# Tuning a minibinder against an ABC transporter ATP-binding protein

The target was an ABC transporter ATP-binding protein from Enterobacterales, the kind of subunit that powers transport by hydrolysing ATP.

Target sequence: MTATPLLALNHIDFSANGRPILHDVSLTLQPGEFKVITGPSGCGKSTLLKIAASLLEPQRGEILLQGKPLGSYPPEAYRKQVSYSVQTPVLFGNTVRDNLLFPYQIRSDTPDMDRIRRGLMQFGLPLHTLDQRIEDLSGGERQRVALLRNIQYMPQVLLLDEITSALDEHNRTIVHQVISHLNQQQGVAIIWVTHSSDEITQCDNVITLPRLADSDDAEEDGTQPNGEQRHE

Starting design, a 75-residue minibinder: SEEEVYRLVERVRRGENVYENILRIMKLLRKMGDVELIEYVLEEAKEILEEQENEIIPVFIDALEELLREVEAAQ

Here is the predicted structure of the unmutated complex.
């Protein structure tokens, strides 16, 4: 029996300002799978995740979730299932509570306080952290709060963009344990982008993206440079 | 009222109390159930996202799209 991937990116091309970033990139992710993506700086790892999260539109290729094209989903429904977490997150409002309640409040849902309390414990954050102001948090605490915010509505796919790179060893260990739990106990499929040698060598399922060095030479053959719209 | 929604959207565009004002807008839109007003706010939020790098605006957009779908389905 042929298994349908949970997420599939097929023949993805993406260019920014005429510069190729991704060329003919394909990958699949099965339910509950853990996959690591690595590669040289500037090779399009973050771009690939943003495309998978429907935050950027590719010039070519297709994206399927559970075998259905991305365009067949309401945009918000797709993004609820395929969640993207950044390296340096921005916290909202004034307190940790503001951030953890926000996903519920913006939808007029009753907050799942049991999930919030369990998540704080799992992420190594005391319950009184709810009342702390966001400016008083360390970078490691900010990362954990942002990640916990992103999983209040549990996605099927979690896309992690170098979320441990600025963390000390203690906080990195806590985040690894949380992500392992989401993957192994709750069945969340993971794509983990990292430069960390330890994180790469601990996973058998690693994809290395190449750098598209030769494409820059083709851009000078009569092509006028264009700025982004917001640089006018 | 519609006028209050317009006012709050402009405060969000100016970066004024964005977190609080987004929540107030959502409460008003849910209470009013006005598809055309929701569509207006959604388009304004998309313009704000194009003008600014802001991590909260995509969440606002997703909530607006969800609300629009819910209100349309109820009609």
């Amino acid at each position: 029996m042929t298994a349908t991937p949970l997420l599939a990116l097929n023949h993805i091309d993406f260019s920014a300002n005429g510069r190729p970033i991704l060329h003919d990139v394909s990958l699949t992710l099965q339910p509950g799978e853990f996959k690591v993506i690595t590669g040289p700086s500037g090779c399009g790892k973050s771009t690939l995740l943003k495309i998978a999260a429907s935050l950027l539109e590719p010039q070519r290729g297709e994206i399927l979730l559970q075998g259905k094209p991305l365009g067949s989903y309401p945009p918000e429904a797709y993004r609820k299932q395929v969640s993207y977490s950044v390296q340096t997150p921005v916290l909202f409002g004034n307190t940790v509570r503001d951030n953890l309640l926000f996903p519920y409040q913006i939808r007029s849902d009753t907050p799942d306080m049991d999930r919030i309390r369990r998540g704080l414990m799992q992420f190594g954050l005391p319950l009184h952290t709810l009342d702390q102001r966001i400016e008083d948090l360390s970078g490691g605490e900010r990362q954990r709060v942002a990640l916990l915010r992103n999983i209040q509505y549990m996605p099927q796919v979690l896309l992690l963009d170098e979320i441990t790179s600025a963390l000390d060893e203690h906080n990195r260990t806590i985040v690894h344990q949380v992500i392992s739990h989401l993957n192994q106990q709750q069945g969340v499929a993971i794509i983990w982008v990292t430069h960390s040698s330890d994180e790469i060598t601990q996973c058998d399922n690693v994809i290395t993206l190449p750098r598209l060095a030769d494409s820059d030479d083709a851009e000078e053959d009569g092509t006028q440079p264009n700025g982004e719209q917001r640089h006018e | 009222s519609e006028e209050e929604v317009y006012r709050l959207v402009e405060r969000v565009r100016r970066g004024e109390n964005v977190y609080e004002n987004i929540l107030r807008i959502m409460k008003l839109l849910r209470k009013m159930g006005d598809v055309e007003l929701i569509e207006y706010v959604l388009e304004e939020a998309k313009e704000i996202l194009e003008e600014q790098e802001n991590e909260i605006i995509p969440v606002f957009i997703d909530a607006l799209e969800e609300l629009l779908r819910e209100v349309e389905a109820a009609q």

The site combined a hydrophobic patch, formed by target Phe92, Phe102 and Ile106, with a charged flank around Glu76 and Arg79. The binder met it mainly with helices 2 and 4.

All structures and binding outcomes described here were computed rather than measured. Each variant was made by substituting residues in the template, meaning the best binder up to that point.

## 1. Pro58Met

Here's what Pro58Met did to the binder: it raised predicted affinity. The proline, in helix 4, had made no lasting contact, whereas methionine reached target Leu55. Either that hydrophobic contact or the removal of a helix-straining proline may have helped. This variant became the template.

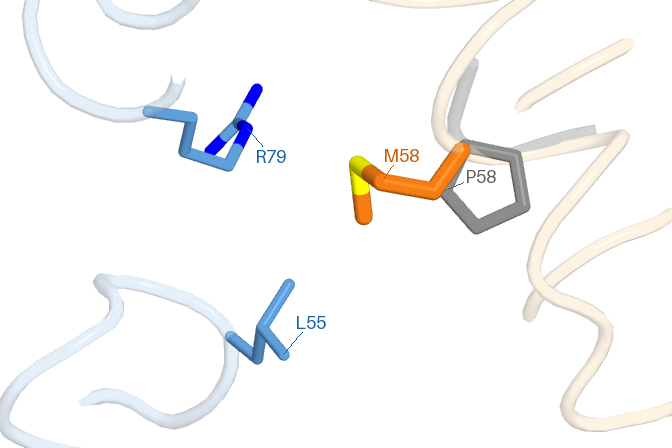
Pro58Met near target Leu55 and Arg79, with the old side chain in gray, the new one in orange and target residues in blue. Only one of the repeated predictions is pictured each time, with dashes for its possible hydrogen bonds; the text follows the consensus of the predictions, so the two can differ.

## 2. Met58Gly

The next change was Met58Gly, and predicted binding stayed about the same. Glycine gave up target Leu55, and binder Ile22 lost touch with target Phe102. The Leu55 contact therefore looked dispensable, suggesting that the earlier gain owed more to removing proline. The template kept Met58.

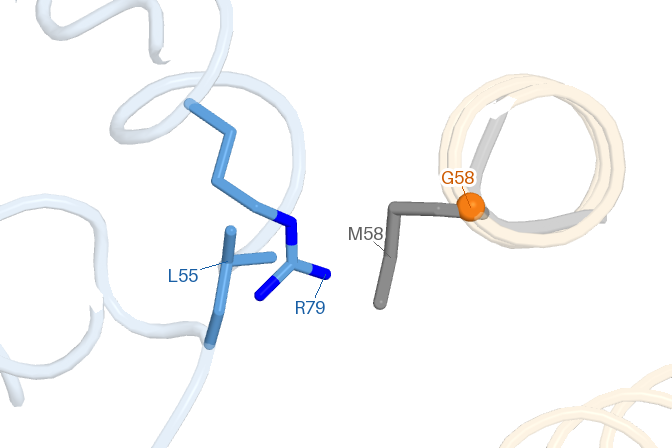
Met58Gly near target Leu55 and Arg79.

## 3. Glu20Gly and Glu65Tyr

Introduced together, Glu20Gly and Glu65Tyr were neutral for modelled binding. Glu20, in helix 2, had only grazed target Asn94, so there was little to lose. In helix 4, Tyr65 still lay against target Pro75 and Glu76, shedding both a salt bridge to Arg79 and a repulsion from Glu76. Those effects may have cancelled, and neither substitution was kept.

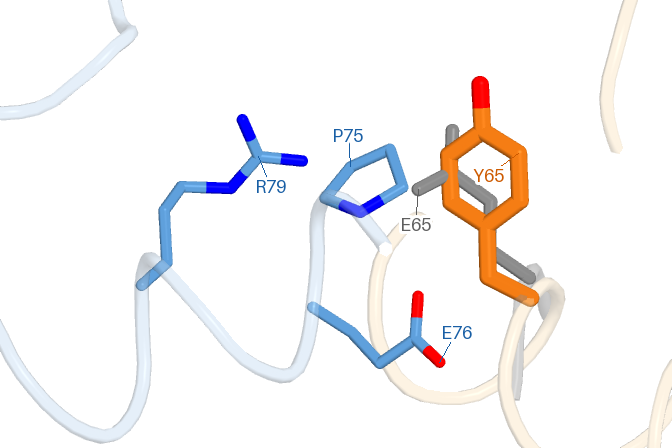
Glu65Tyr beside target Pro75, Glu76 and Arg79.

## 4. Arg69His

Arg69His left predicted affinity essentially unchanged. Histidine, late in helix 4, preserved the contact with target Pro74 and replaced the salt bridge to Glu76 with a hydrogen bond, apparently an adequate exchange. Arg69 stayed.

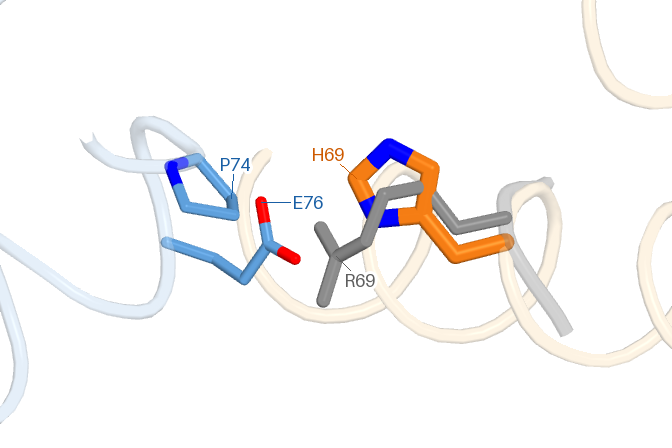
Arg69His beside target Pro74 and Glu76.

## 5. Glu66Lys

With Glu66Lys, the computed outcome was no real change. Both side chains rested against target Glu76 from helix 4. A positive charge might seem the better partner, but lysine formed no salt bridge and was not adopted.

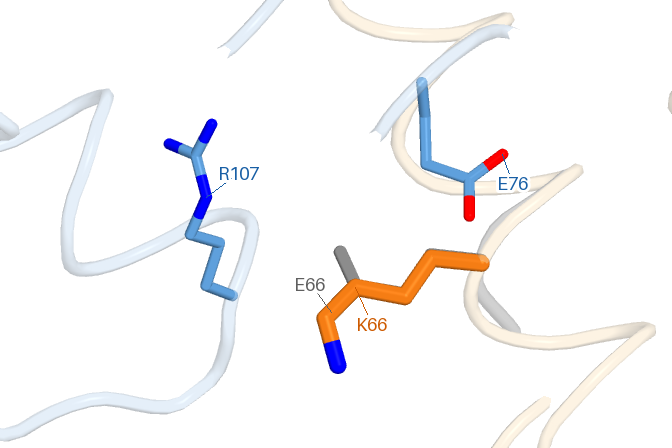
Glu66Lys with target Glu76 and Arg107.

## 6. Leu23Arg and Asp62Ser

Pairing Leu23Arg with Asp62Ser was a setback for predicted binding. From helix 2, Leu23 had covered target Phe102, Gln105 and Ile106, while arginine held only Phe102. In helix 4, Ser62 lost the salt bridge to target Arg79, and binder Val59 came away from target Ile106. Putting charge on a hydrophobic patch was a plausible cost, but either substitution could have been responsible. Both were discarded.

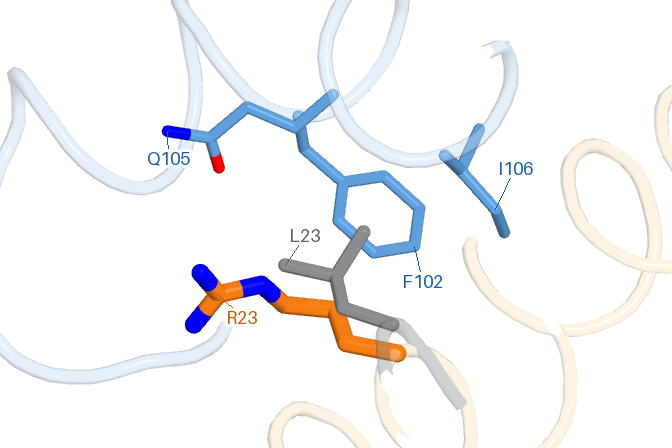
Leu23Arg with target Phe102, Gln105 and Ile106.

## 7. Glu65Lys

Glu65Lys kept expected affinity about where it was. Lysine left target Pro75 and Glu76 and put a like charge near Arg79, formerly a salt-bridge partner. Binder Glu53 also lost its bridge to target Lys50. The contacts did not explain why this was tolerated. The template was unchanged.

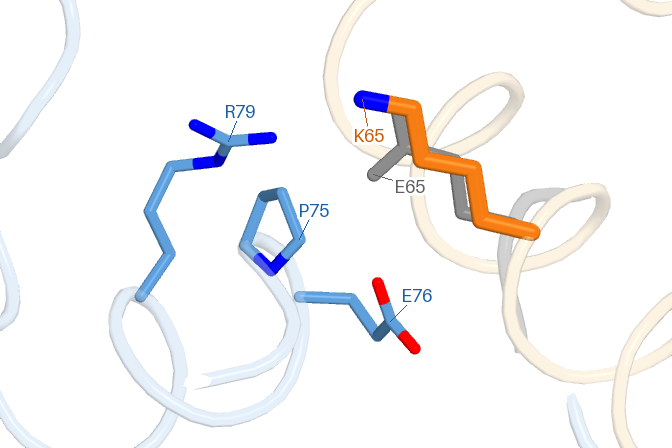
Glu65Lys near target Pro75, Glu76 and Arg79.

## 8. Asp62Asn and Ala63Tyr

Two substitutions were made in helix 4, Asp62Asn and Ala63Tyr, and the outcome was a steep decline in predicted binding. Asn62 hydrogen-bonded to target Arg79, while Tyr63 kept alanine's contact with target Ile106 and added a hydrogen bond to Arg107. However, binder Glu55, Ile56 and Val59 lost their respective contacts with target Phe92, Phe102 and Ile106, as though the helix had been levered off the patch. The pair was dropped.

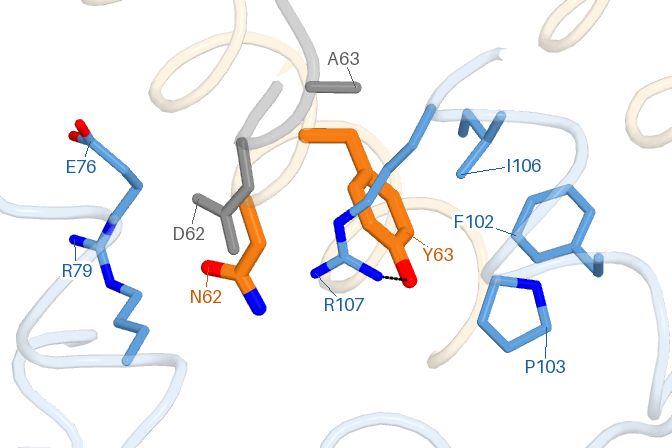
Asp62Asn and Ala63Tyr among target Glu76, Arg79, Phe102, Pro103, Ile106 and Arg107.

## 9. Asp62Asn

Introduced alone, Asp62Asn was neutral in the prediction. Asparagine stayed against target Glu76 and Arg79, with a hydrogen bond replacing the salt bridge. This pointed to Ala63Tyr as the main problem in the previous variant, probably because the ring needed more room than alanine's place offered. The template retained Asp62.

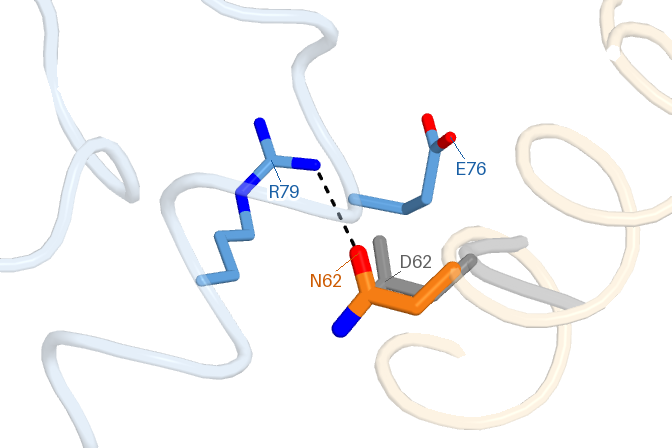
Asp62Asn beside target Glu76 and Arg79.

## 10. Val59Leu

Here's what Val59Leu did: it increased computed affinity. Valine, in helix 4, had touched target Phe102 and Ile106. Leucine touched only Phe102, and binder Glu55 lost contact with target Phe92. The longer side chain may have fitted Phe102 better, and leucine generally suits helices better than valine, but the contacts alone did not explain the gain. Leu59 joined Met58 in the template.

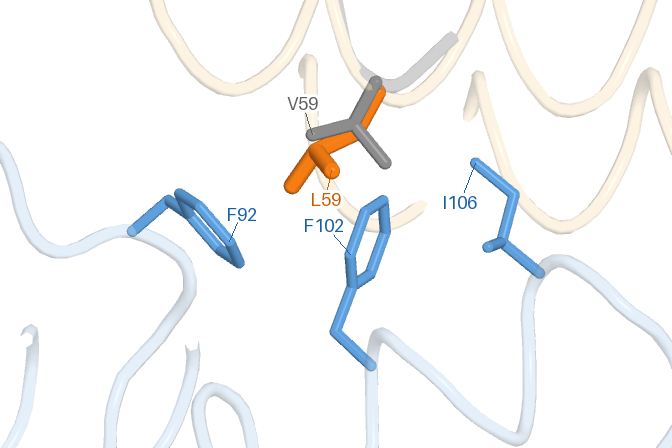
Val59Leu with target Phe92, Phe102 and Ile106.

## 11. Tyr19His and Glu65Tyr

Tyr19His was combined with Glu65Tyr, and modelled binding hardly moved. In helix 2, histidine kept tyrosine's packing against target Phe92, Gly93, Asp98 and Phe102 but lost its hydrogen bonds to Asp98 and Gln105. Tyr65 again gave up the bridge to target Arg79. Ring packing at position 19 may have mattered more than hydrogen bonding. Neither substitution was carried forward.

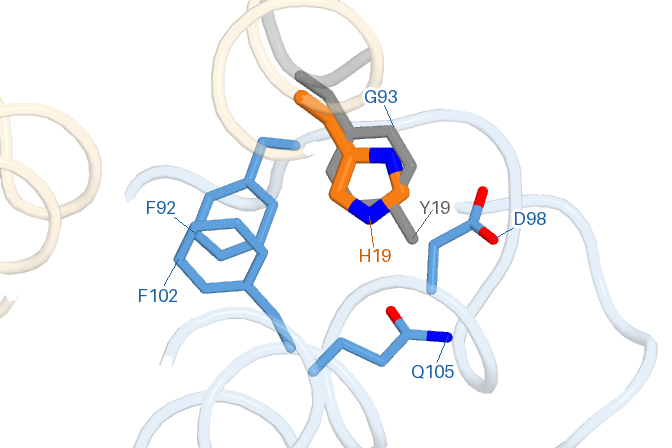
Tyr19His among target Phe92, Gly93, Asp98, Phe102 and Gln105.

## 12. Ile56Arg

Placed in helix 4, Ile56Arg was a predicted setback for binding. Isoleucine had spanned target Phe92 and Phe102, whereas arginine reached only Phe92, which binder Glu55 also touched again. A long, charged side chain probably suited these aromatic rings poorly, and it was not kept.

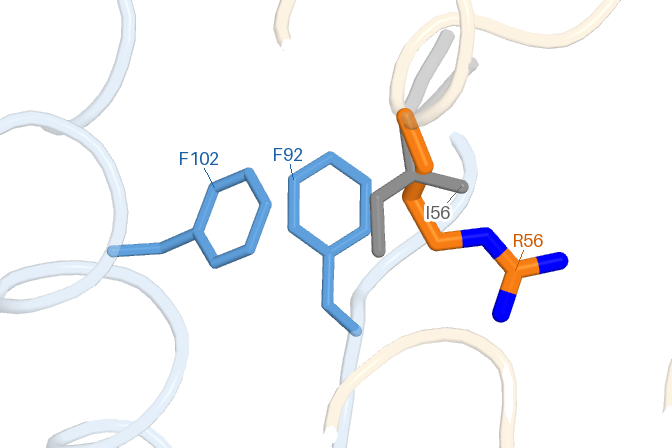
Ile56Arg beside target Phe92 and Phe102.

## 13. Ile22Ser and Ile56Ala

Together, Ile22Ser and Ile56Ala raised predicted affinity. Ser22, in helix 2, only brushed target Phe102 and Ile106, where isoleucine had packed, but Ala56 still met both Phe92 and Phe102. Binder Glu55 gained contact with target Arg149, while binder Glu66 lost a salt bridge to target Arg107. Smaller side chains may have let the helices settle differently, though neither substitution could be credited alone. Both entered the template.

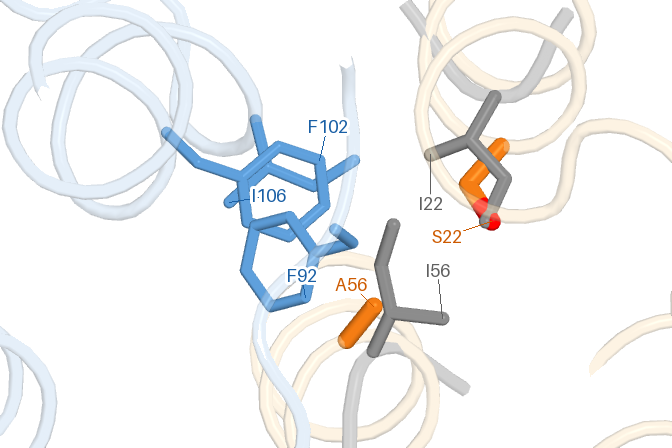
Ile56Ala and Ile22Ser with target Phe92, Phe102 and Ile106.

## 14. Ala56Gln

The substitution Ala56Gln brought no clear change in computed binding. Glutamine retained target Phe92 and Phe102, although binder Glu55 left target Arg149 and binder Arg30 lost its hydrogen bond to the backbone of target Ile106. Position 56 thus seemed not to require a tiny side chain, provided both rings stayed in contact. Ala56 remained.

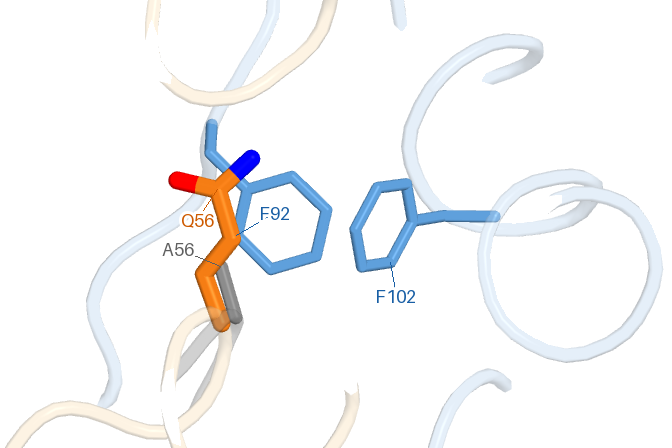
Ala56Gln beside target Phe92 and Phe102.

## 15. Leu49Arg and Glu50Lys

Introduced into helix 3, Leu49Arg and Glu50Lys were neutral for predicted binding. Neither original residue had steadily engaged the target, and nor did Lys50. Arg49 reached target Leu55 and hydrogen-bonded to its backbone, but binder Arg30 lost a hydrogen bond to target Ser108, possibly offsetting any benefit. The template stood.

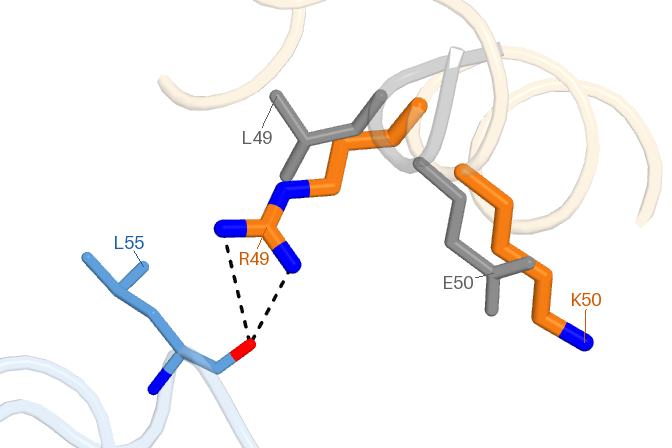
Leu49Arg and Glu50Lys with target Leu55.

## 16. Asn17Arg and Arg69Trp

Asn17Arg with Arg69Trp lowered expected affinity. Binder position 17, in a loop, made no stable contact before or after. Trp69 still leaned on target Pro74 but lacked the polar link to Glu76 that both arginine and histidine had supplied. That loss was a plausible cause, though it was not tested separately. Neither substitution was kept.

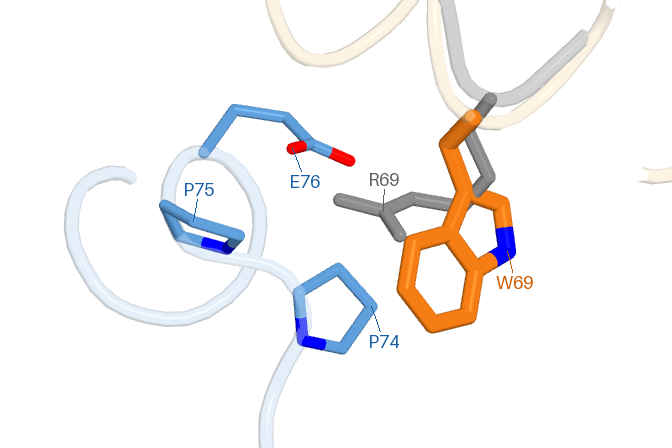
Arg69Trp near target Pro74, Pro75 and Glu76.

## What this target wants from a binder

The best design was variant 13, carrying Ile22Ser, Ile56Ala, Pro58Met and Val59Leu. It was predicted to bind far better than the starting design, with a confidently modelled interface.

Final sequence: SEEEVYRLVERVRRGENVYENSLRIMKLLRKMGDVELIEYVLEEAKEILEEQENEAIMLFIDALEELLREVEAAQ

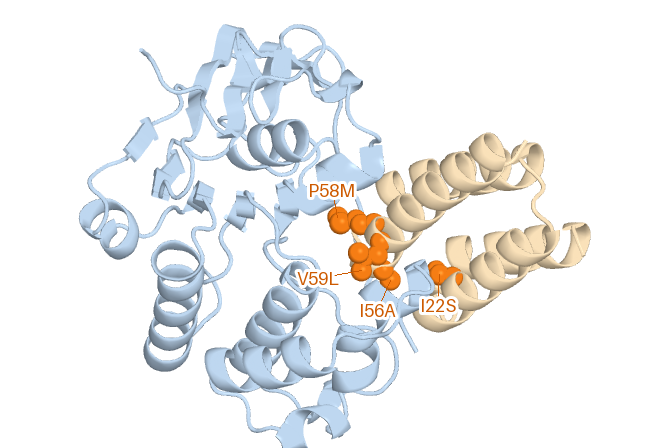
The final complex, with the target in pale blue, the binder in pale orange and side chains that differ from the start as orange spheres.

The predictions favored covering target Phe92, Phe102 and Ile106 without crowding them. On the binder, that meant a ring at 19, leucines at 23 and 59, alanine at 63, and an uncharged residue at 56 touching both phenylalanines, with Ala56 doing well alongside Ser22. Position 58 fared better without proline.

Around that core, binder Arg30 hydrogen-bonded to target Ile106 and Ser108, while binder Glu53 and Glu55 paired with target Lys50 and Arg149, although none of these three was varied. The predictions favored polar partners at binder positions 62 and 69 for target Arg79 and Glu76, with hydrogen bonds serving about as well as salt bridges. Positions 65 and 66 tolerated even charge reversal.

The models argued against arginine at 56 and a bulky ring at 63. Less certainly, because they appeared only in pairs, they also disfavored arginine at 23 with serine at 62, and tryptophan at 69 with arginine at 17.